# Mutating a nanobody against a bacterial NTF2 family protein

The target is a bacterial nuclear transport factor 2 family protein: MSTEDVVNHHLALFGAGDVDATMEDYTDDSVLILPDATLTGLSTIRAAFTDFYEGLFKPGTYEFTMDRTEVSGDTGYILWHSTNLGADVKLGTDTFVIRDGKIVVQTFAALIEEK

The starting nanobody, numbered sequentially along its chain: QVQLVESGGGLVQAGDSLRLACAASGIQVIFYSMGWFRQAPGKEREYIARITPLDGKTYYADSVKGRYTISRDNAKNTAYLQMNSLKPEDTANYYCAAGRKYGKTFRESDVDYWGQGTQVTVSS

Predicted structure:
Amino acid sequence: MSTEDVVNHHLALFGAGDVDATMEDYTDDSVLILPDATLTGLSTIRAAFTDFYEGLFKPGTYEFTMDRTEVSGDTGYILWHSTNLGADVKLGTDTFVIRDGKIVVQTFAALIEEK
Amino acid sequence: QVQLVESGGGLVQAGDSLRLACAASGIQVIFYSMGWFRQAPGKEREYIARITPLDGKTYYADSVKGRYTISRDNAKNTAYLQMNSLKPEDTANYYCAAGRKYGKTFRESDVDYWGQGTQVTVSS
Repeated sequence: MSTEDVVNHHLALFGAGDVDATMEDYTDDSVLILPDATLTGLSTIRAAFTDFYEGLFKPGTYEFTMDRTEVSGDTGYILWHSTNLGADVKLGTDTFVIRDGKIVVQTFAALIEEK
Repeated sequence: QVQLVESGGGLVQAGDSLRLACAASGIQVIFYSMGWFRQAPGKEREYIARITPLDGKTYYADSVKGRYTISRDNAKNTAYLQMNSLKPEDTANYYCAAGRKYGKTFRESDVDYWGQGTQVTVSS
């Protein structure tokens, strides 16, 4: 799978809120980097997506808009915003590093404005 | 199973500082509003401070603003409340709280998990 294919697959699964499917794109060596935390491995990353899909990004409760997608070699980049229950994400961004069809590094940052 | 365990309470004198800790298990604190409430004898439980999920913005009740600082250490999965310039009026049972809902207000109805409380007593 190309870098673009893995990123698009992740985004589709995120929209569906399917934790089991989401985790197929990660390995136990994968790292999810947040503004003030680094989450390593399948168990910790699964817990993060479970919290996303039960909270801020519960399917059917938010409107997501992709502002930019960029793919360069093994790196994917997205810029987005969303309107969510109780808050807006005024600016969201992720970077994905893909290796052997898996997300080995992902960064996430969001500027959140509570309502 | 989610647990929030407070520690660091005790007896101190007016003007002292004290640091409370709230160790969490079963959740990752970065994905929750972590907050502190307190209940003085004969009074209703009152909101004190909150740190928001993800971006970590902090908010304080007017009664403690400038004296208390909420923080978190995501690697230790722990929230903290630094209490400075303590007054006898700060005597209360202090409760850690965790809630998933977003919104500018953080009320008891927004709390999904409570700690057991830790007593802070400030003598004159």

All structures and outcomes here come from computation, not from experiment.

1. Consider D to Q at position 55 in the binder's CDR2, where the aspartate only grazes target A110 and I112. Predicted affinity rises relative to the starting design, and this candidate becomes the running best. Q55 packs against target L111 and I112 and hydrogen-bonds to the I112 backbone. A longer, neutral side chain probably suits this hydrophobic strand better than a short acid.

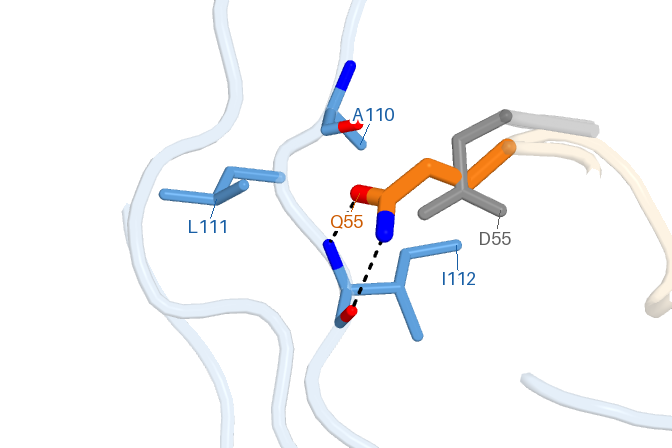
D to Q at position 55 beside target A110, L111 and I112, with the old side chain gray, the new one orange and the target blue. These views use one predicted model apiece and draw its polar contacts as dashes; the text counts only contacts that most of the models share.

2. This candidate carries F to G at position 31 in CDR1, where the ring lies against target L34, L39, A48, D51 and F52. Predicted affinity falls sharply. Glycine only brushes D51. Binder Q28 and Y32 pick up contacts on the target helix, apparently too little to replace the ring's packing in this version of the loop.

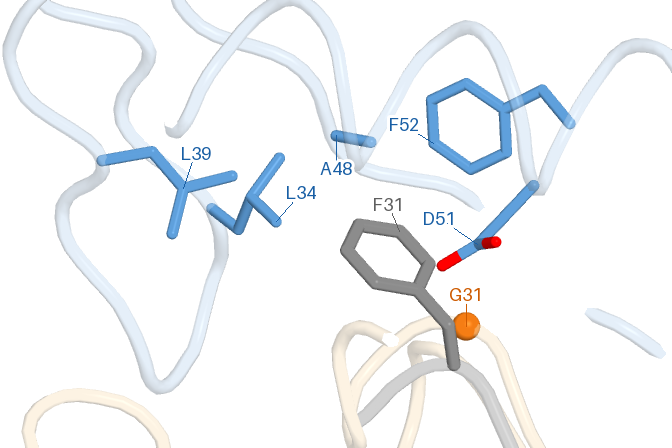
F to G at position 31, with target L34, L39, A48, D51 and F52.

3. Take S to T at position 33, Q to S at 55 and G to R at 103. Binder S33 has no steady contact, Q55 holds target L111 and I112, and G103 makes a backbone hydrogen bond with target G86. This binder is expected to bind far less avidly than the running best. No reliable pose emerges; serine may be too short at 55, but the mutations cannot be separated here.

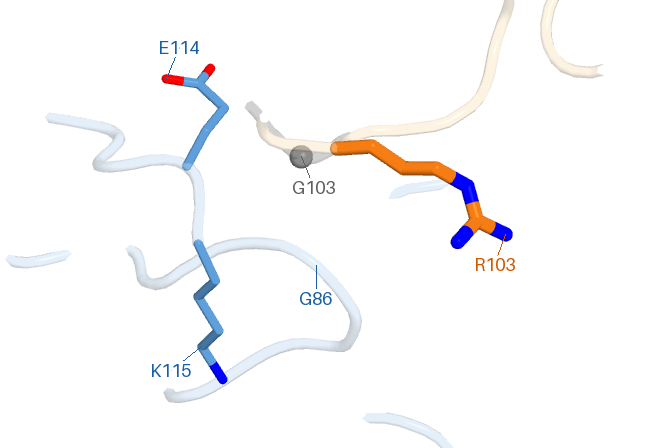
G to R at position 103, with target G86, E114 and K115.

4. Consider Q to Y at position 28, F to H at 31 and Q to F at 55. Binder Q28 skims the target helix, F31 covers the patch around target F52, and Q55 bonds to the target's I112 backbone. Predicted affinity is greatly lowered. The complex cannot be modelled with confidence, though phenylalanine could not keep the side-chain hydrogen bond at 55.

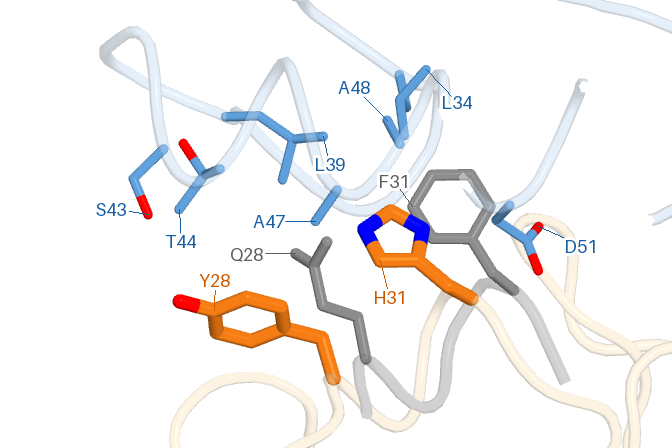
F to H at 31 and Q to Y at 28, near target L34, L39, T44, A48 and D51.

5. This candidate combines R to S at position 50, R to F at 100, Y to F at 102 and K to Y at 104. Binder R50 grazes target E114, R100 forms a salt bridge with E54, Y102 lies on L56, G86, A87 and I112, and K104 rests against E114 and K115. Computed affinity decreases steeply. The pose is uncertain, and removing so much positive charge opposite glutamates is a plausible cause.

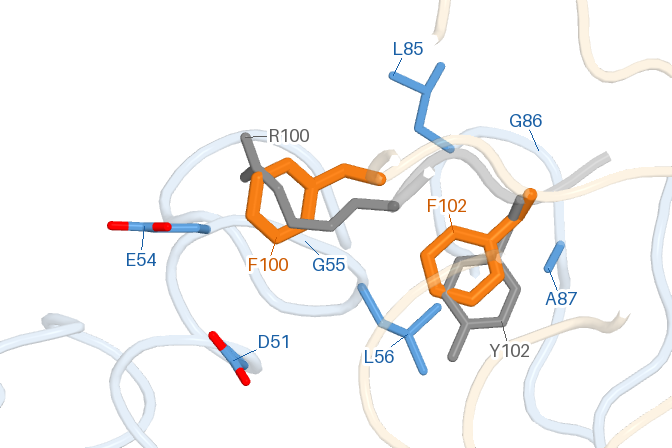
Y to F at 102 and R to F at 100, near target E54, L56, G86 and A87.

6. Take F to I at position 31, R to K at 50, K to Y at 57 and Y to W at 59. Binder F31 sits on the hydrophobic patch, K57 bonds to the target's I112 backbone, and R50 and Y59 lightly touch target E114. This binder should, by prediction, bind much less avidly. With no dependable pose, there are no contacts to explain the loss.

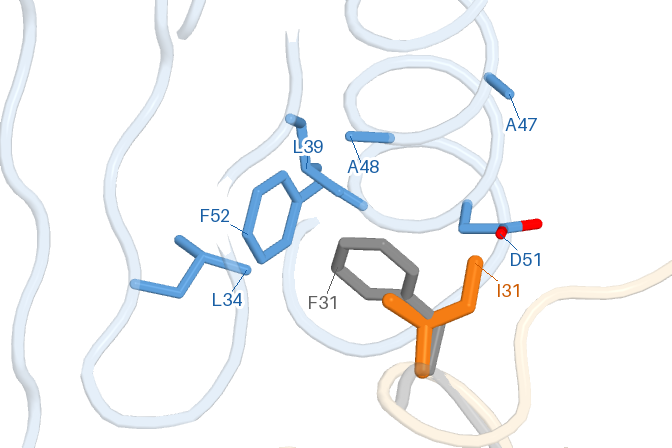
F to I at position 31, laid onto the earlier design's pose, near target L34, L39, A48 and F52.

7. Consider I to L at position 30, F to L at 31, T to I at 52 and G to L at 103. Binder I30 meets target L34, F31 the adjoining patch, T52 the target's E114, and G103 its G86 backbone. Predicted affinity is far lower. No convincing complex forms, so preserving hydrophobicity in CDR1 does not seem to be enough in this combination.

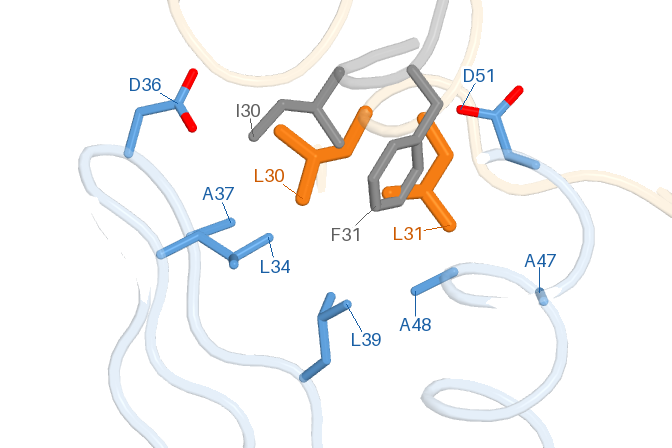
F to L at 31 and I to L at 30, near target L34, L39, A48 and D51.

8. This candidate has G to R at position 103 alone, at the CDR3 glycine bonded to the target's G86 backbone. Predicted affinity roughly matches the running best, which is retained. Arginine loses that bond and only skims target G86, E114 and K115, forming no salt bridge. Its tolerance suggests that candidate 3 suffered from its other mutations or their combination.

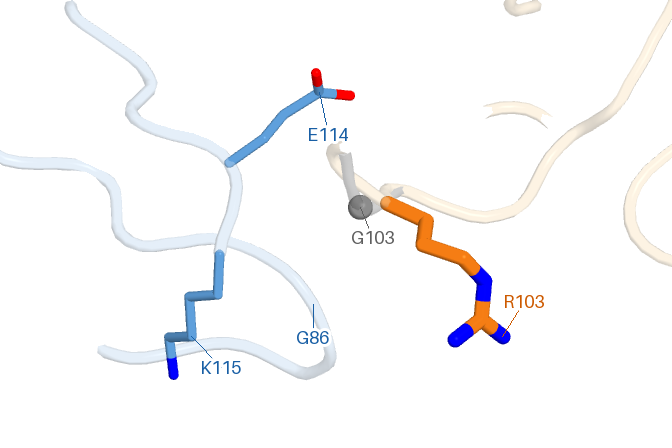
G to R at position 103, beside target G86, E114 and K115.

9. Take K to E at position 104, where the lysine packs on target E114 and K115 and shares a backbone hydrogen bond with K115. This binder is expected to bind less avidly than the running best. Glutamate keeps only a glancing contact with K115, and binder Q55 comes off target L111. Repulsion from target E114 is a likely reason.

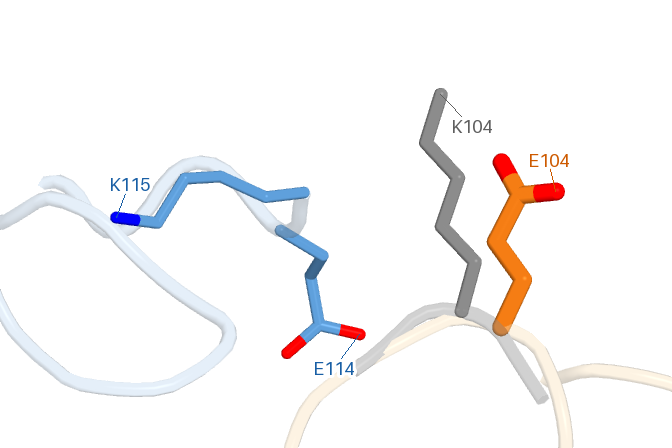
K to E at position 104, with target E114 and K115.

10. Consider Q to L at position 28, I to V at 30, T to S at 52 and F to L at 106. Binder Q28 grazes target L39, T44, A47 and A48, I30 packs on L34, T52 packs on E114, and F106 has no steady contact. Predicted affinity is raised, and the whole set passes into the running best. L28 settles on target A47 and V30 keeps L34, while S52 loosens from E114, L106 stays uninvolved, and CDR3 loses its backbone bonds to target G86 and K115. Leucine on a helical alanine is an attractive explanation, but it is not isolated.

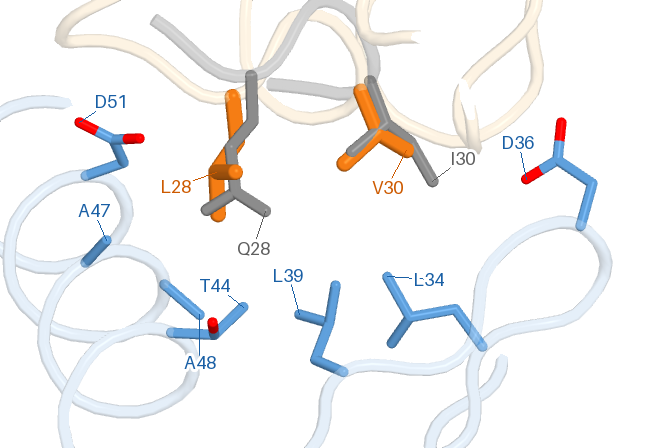
Q to L at 28 and I to V at 30, near target L34, T44, A47 and A48.

11. This candidate carries L to N at position 28, L to I at 54, Y to A at 59 and G to S at 103. Binder L28 rests on target A47, L54 on F108 and I112, and both Y59 and the G103 backbone hydrogen-bond to E114. Modelled affinity decreases. I54 keeps its packing and adds target F52, but N28 loses the hold on A47 and both bonds to E114 disappear, which probably outweighs that gain.

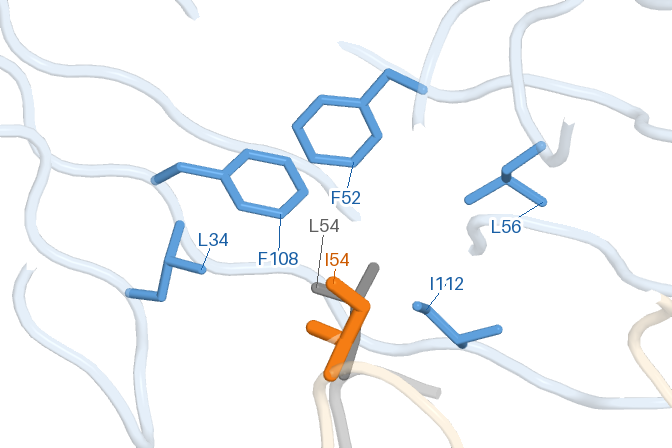
L to I at position 54, near target F52, F108 and I112.

12. Take L to N at position 28, S to M at 52, Y to H at 102 and G to R at 103. Binder L28 touches target A47, S52 grazes E114, Y102 spans L56, G86, A87, I112 and E114, and G103 bonds to E114. This binder is predicted to bind far less avidly. Its placement is unresolved; shrinking the broadly engaged tyrosine may contribute.

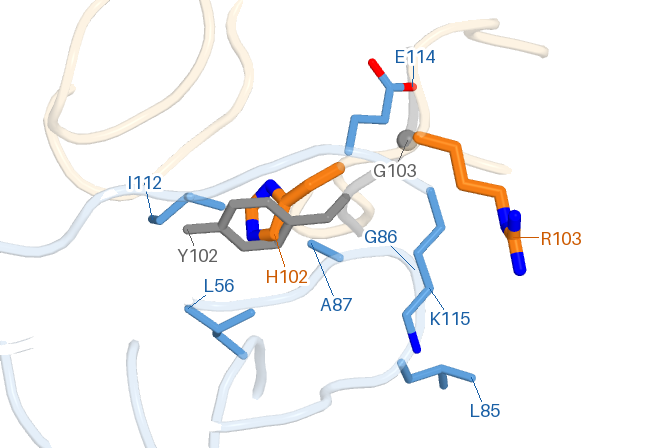
Y to H at 102 and G to R at 103, near target L56, A87, I112 and E114.

13. Consider F to R at position 31, L to P at 54, R to Q at 100 and G to H at 103. Binder F31 and L54 cover the target's hydrophobic surface, R100 pairs with target E54, and G103 bonds to E114. Predicted affinity drops heavily. No trustworthy pose is found, perhaps because nonpolar packing and a charge pair are disturbed together.

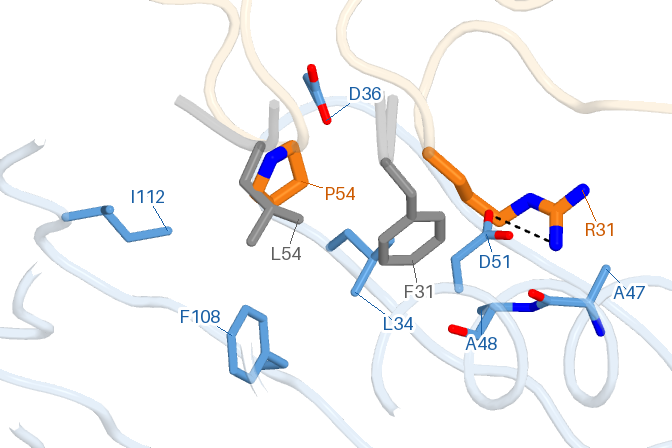
F to R at 31 and L to P at 54, near target L34, D51, F108 and I112.

14. This candidate combines F to G at position 31, Y to H at 32 and S to A at 33. Binder F31 packs on target L34, L39, A48, D51 and F52, Y32 packs and hydrogen-bonds with D51, and S33 makes no steady contact. Predicted affinity increases, giving a new running best. G31 and H32 merely brush D51 and A33 stays clear, but binder L28 extends over target T44 and A48, and L54 reaches target F52. These leucines may take over the ring's job. Candidate 2 made the same glycine mutation without L28, H32 or A33, so its effect seems to depend on the surrounding sequence.

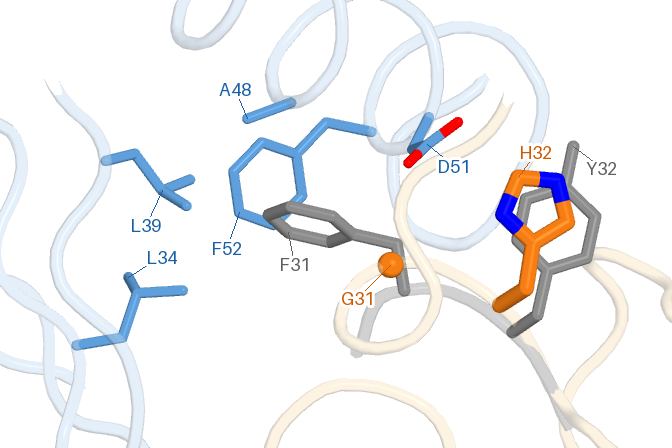
F to G at 31 and Y to H at 32, with target L34, L39, A48, D51 and F52.

15. Take G to I at position 31, S to K at 52 and Y to F at 102. Binder G31 grazes target D51, S52 grazes E114, and Y102 reaches from L56 across to E114. This binder is expected to bind much less avidly than the running best. I31 packs on target A48, D51 and F52, and K52 forms a salt bridge with E114, yet F102 retains only L56 and A87. Binder L54, Q55 and G103 also lose contacts, so the additions may come at the cost of the overall fit.

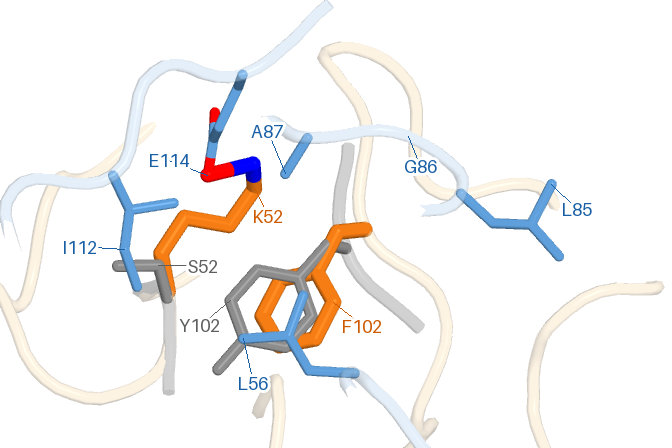
Y to F at 102 and S to K at 52, near target L56, A87, I112 and E114.

16. Consider G to L at position 103, whose backbone hydrogen-bonds to target E114. Predicted affinity is lowered. The bond is lost, binder Y59 stops packing on E114, and Y102 leaves target G86. Arginine was tolerated in an earlier background, so size alone is an unlikely explanation; a branched, nonpolar group may fit this polar corner poorly.

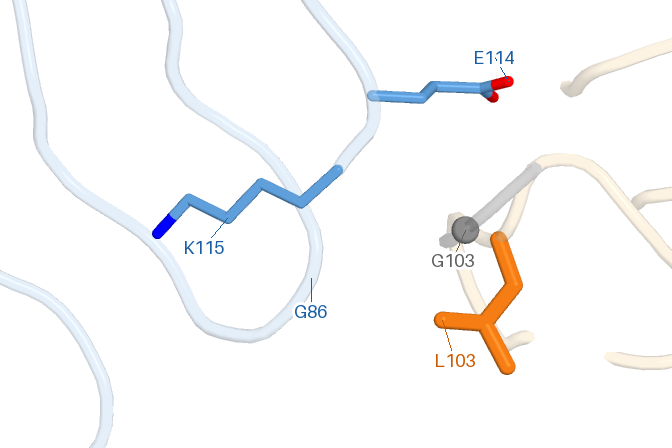
G to L at position 103, with target G86, E114 and K115.

17. This candidate has L to R at position 28, where leucine lies on target T44, A47 and A48. Computed affinity decreases. Arginine keeps only A47, while binder V30 loses target L34 and L54 loses F108 and I112. A compact hydrophobe here probably helps seat both CDR1 and CDR2.

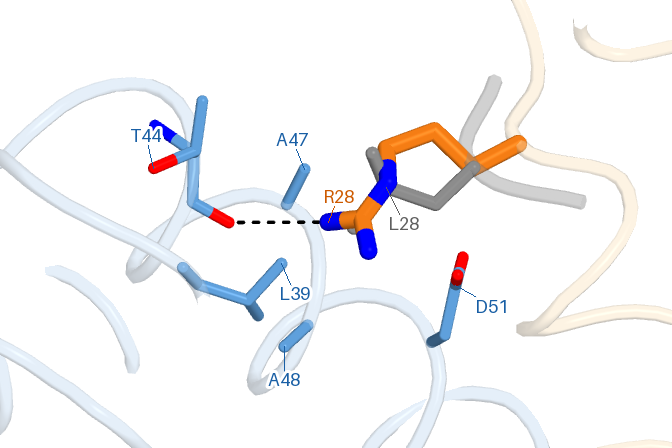
L to R at position 28, near target T44, A47, A48 and D51.

The best design overall is candidate 14, which includes the mutations of candidates 1 and 10 and has a confidently modelled interface and far better predicted binding than the start: QVQLVESGGGLVQAGDSLRLACAASGILVVGHAMGWFRQAPGKEREYIARISPLQGKTYYADSVKGRYTISRDNAKNTAYLQMNSLKPEDTANYYCAAGRKYGKTLRESDVDYWGQGTQVTVSS

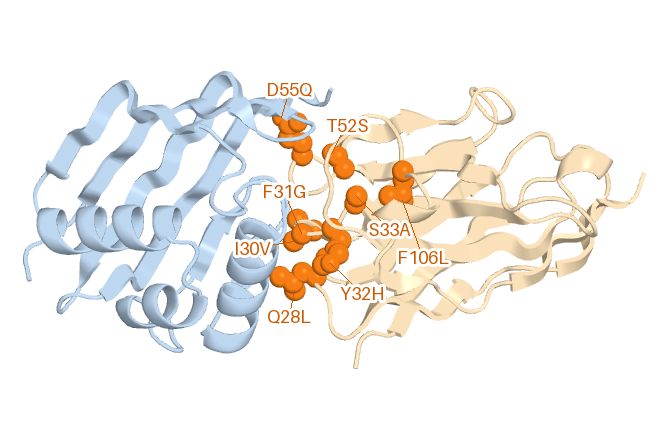
The final complex, with the target pale blue, the binder pale orange and side chains that differ from the start as orange spheres.

Against this target, the predictions favor aliphatic side chains on the hydrophobic surface: binder L28 on the helix at target T44, A47 and A48, V30 on L34, and L54 on F52, F108 and I112. Glycine at binder position 31 is favored only in the remodelled CDR1. At 55, glutamine offers both packing and a hydrogen bond to the target's I112 backbone, while binder Y102 covers the region around target L56 and A87.

The target's acids are met by basic residues and hydrogen-bond donors. Binder R100 pairs with target D51 and E54; R50, Y59, the G103 backbone and K104 gather around target E114; and framework R72 and N74, never varied, hold target D36. The predictions disfavor arginine at binder position 28, leucine at 103, glutamate at 104, and removing F31 by itself from the original loop. Every candidate that replaces R100 or Y102 also fares much worse, although always alongside other mutations.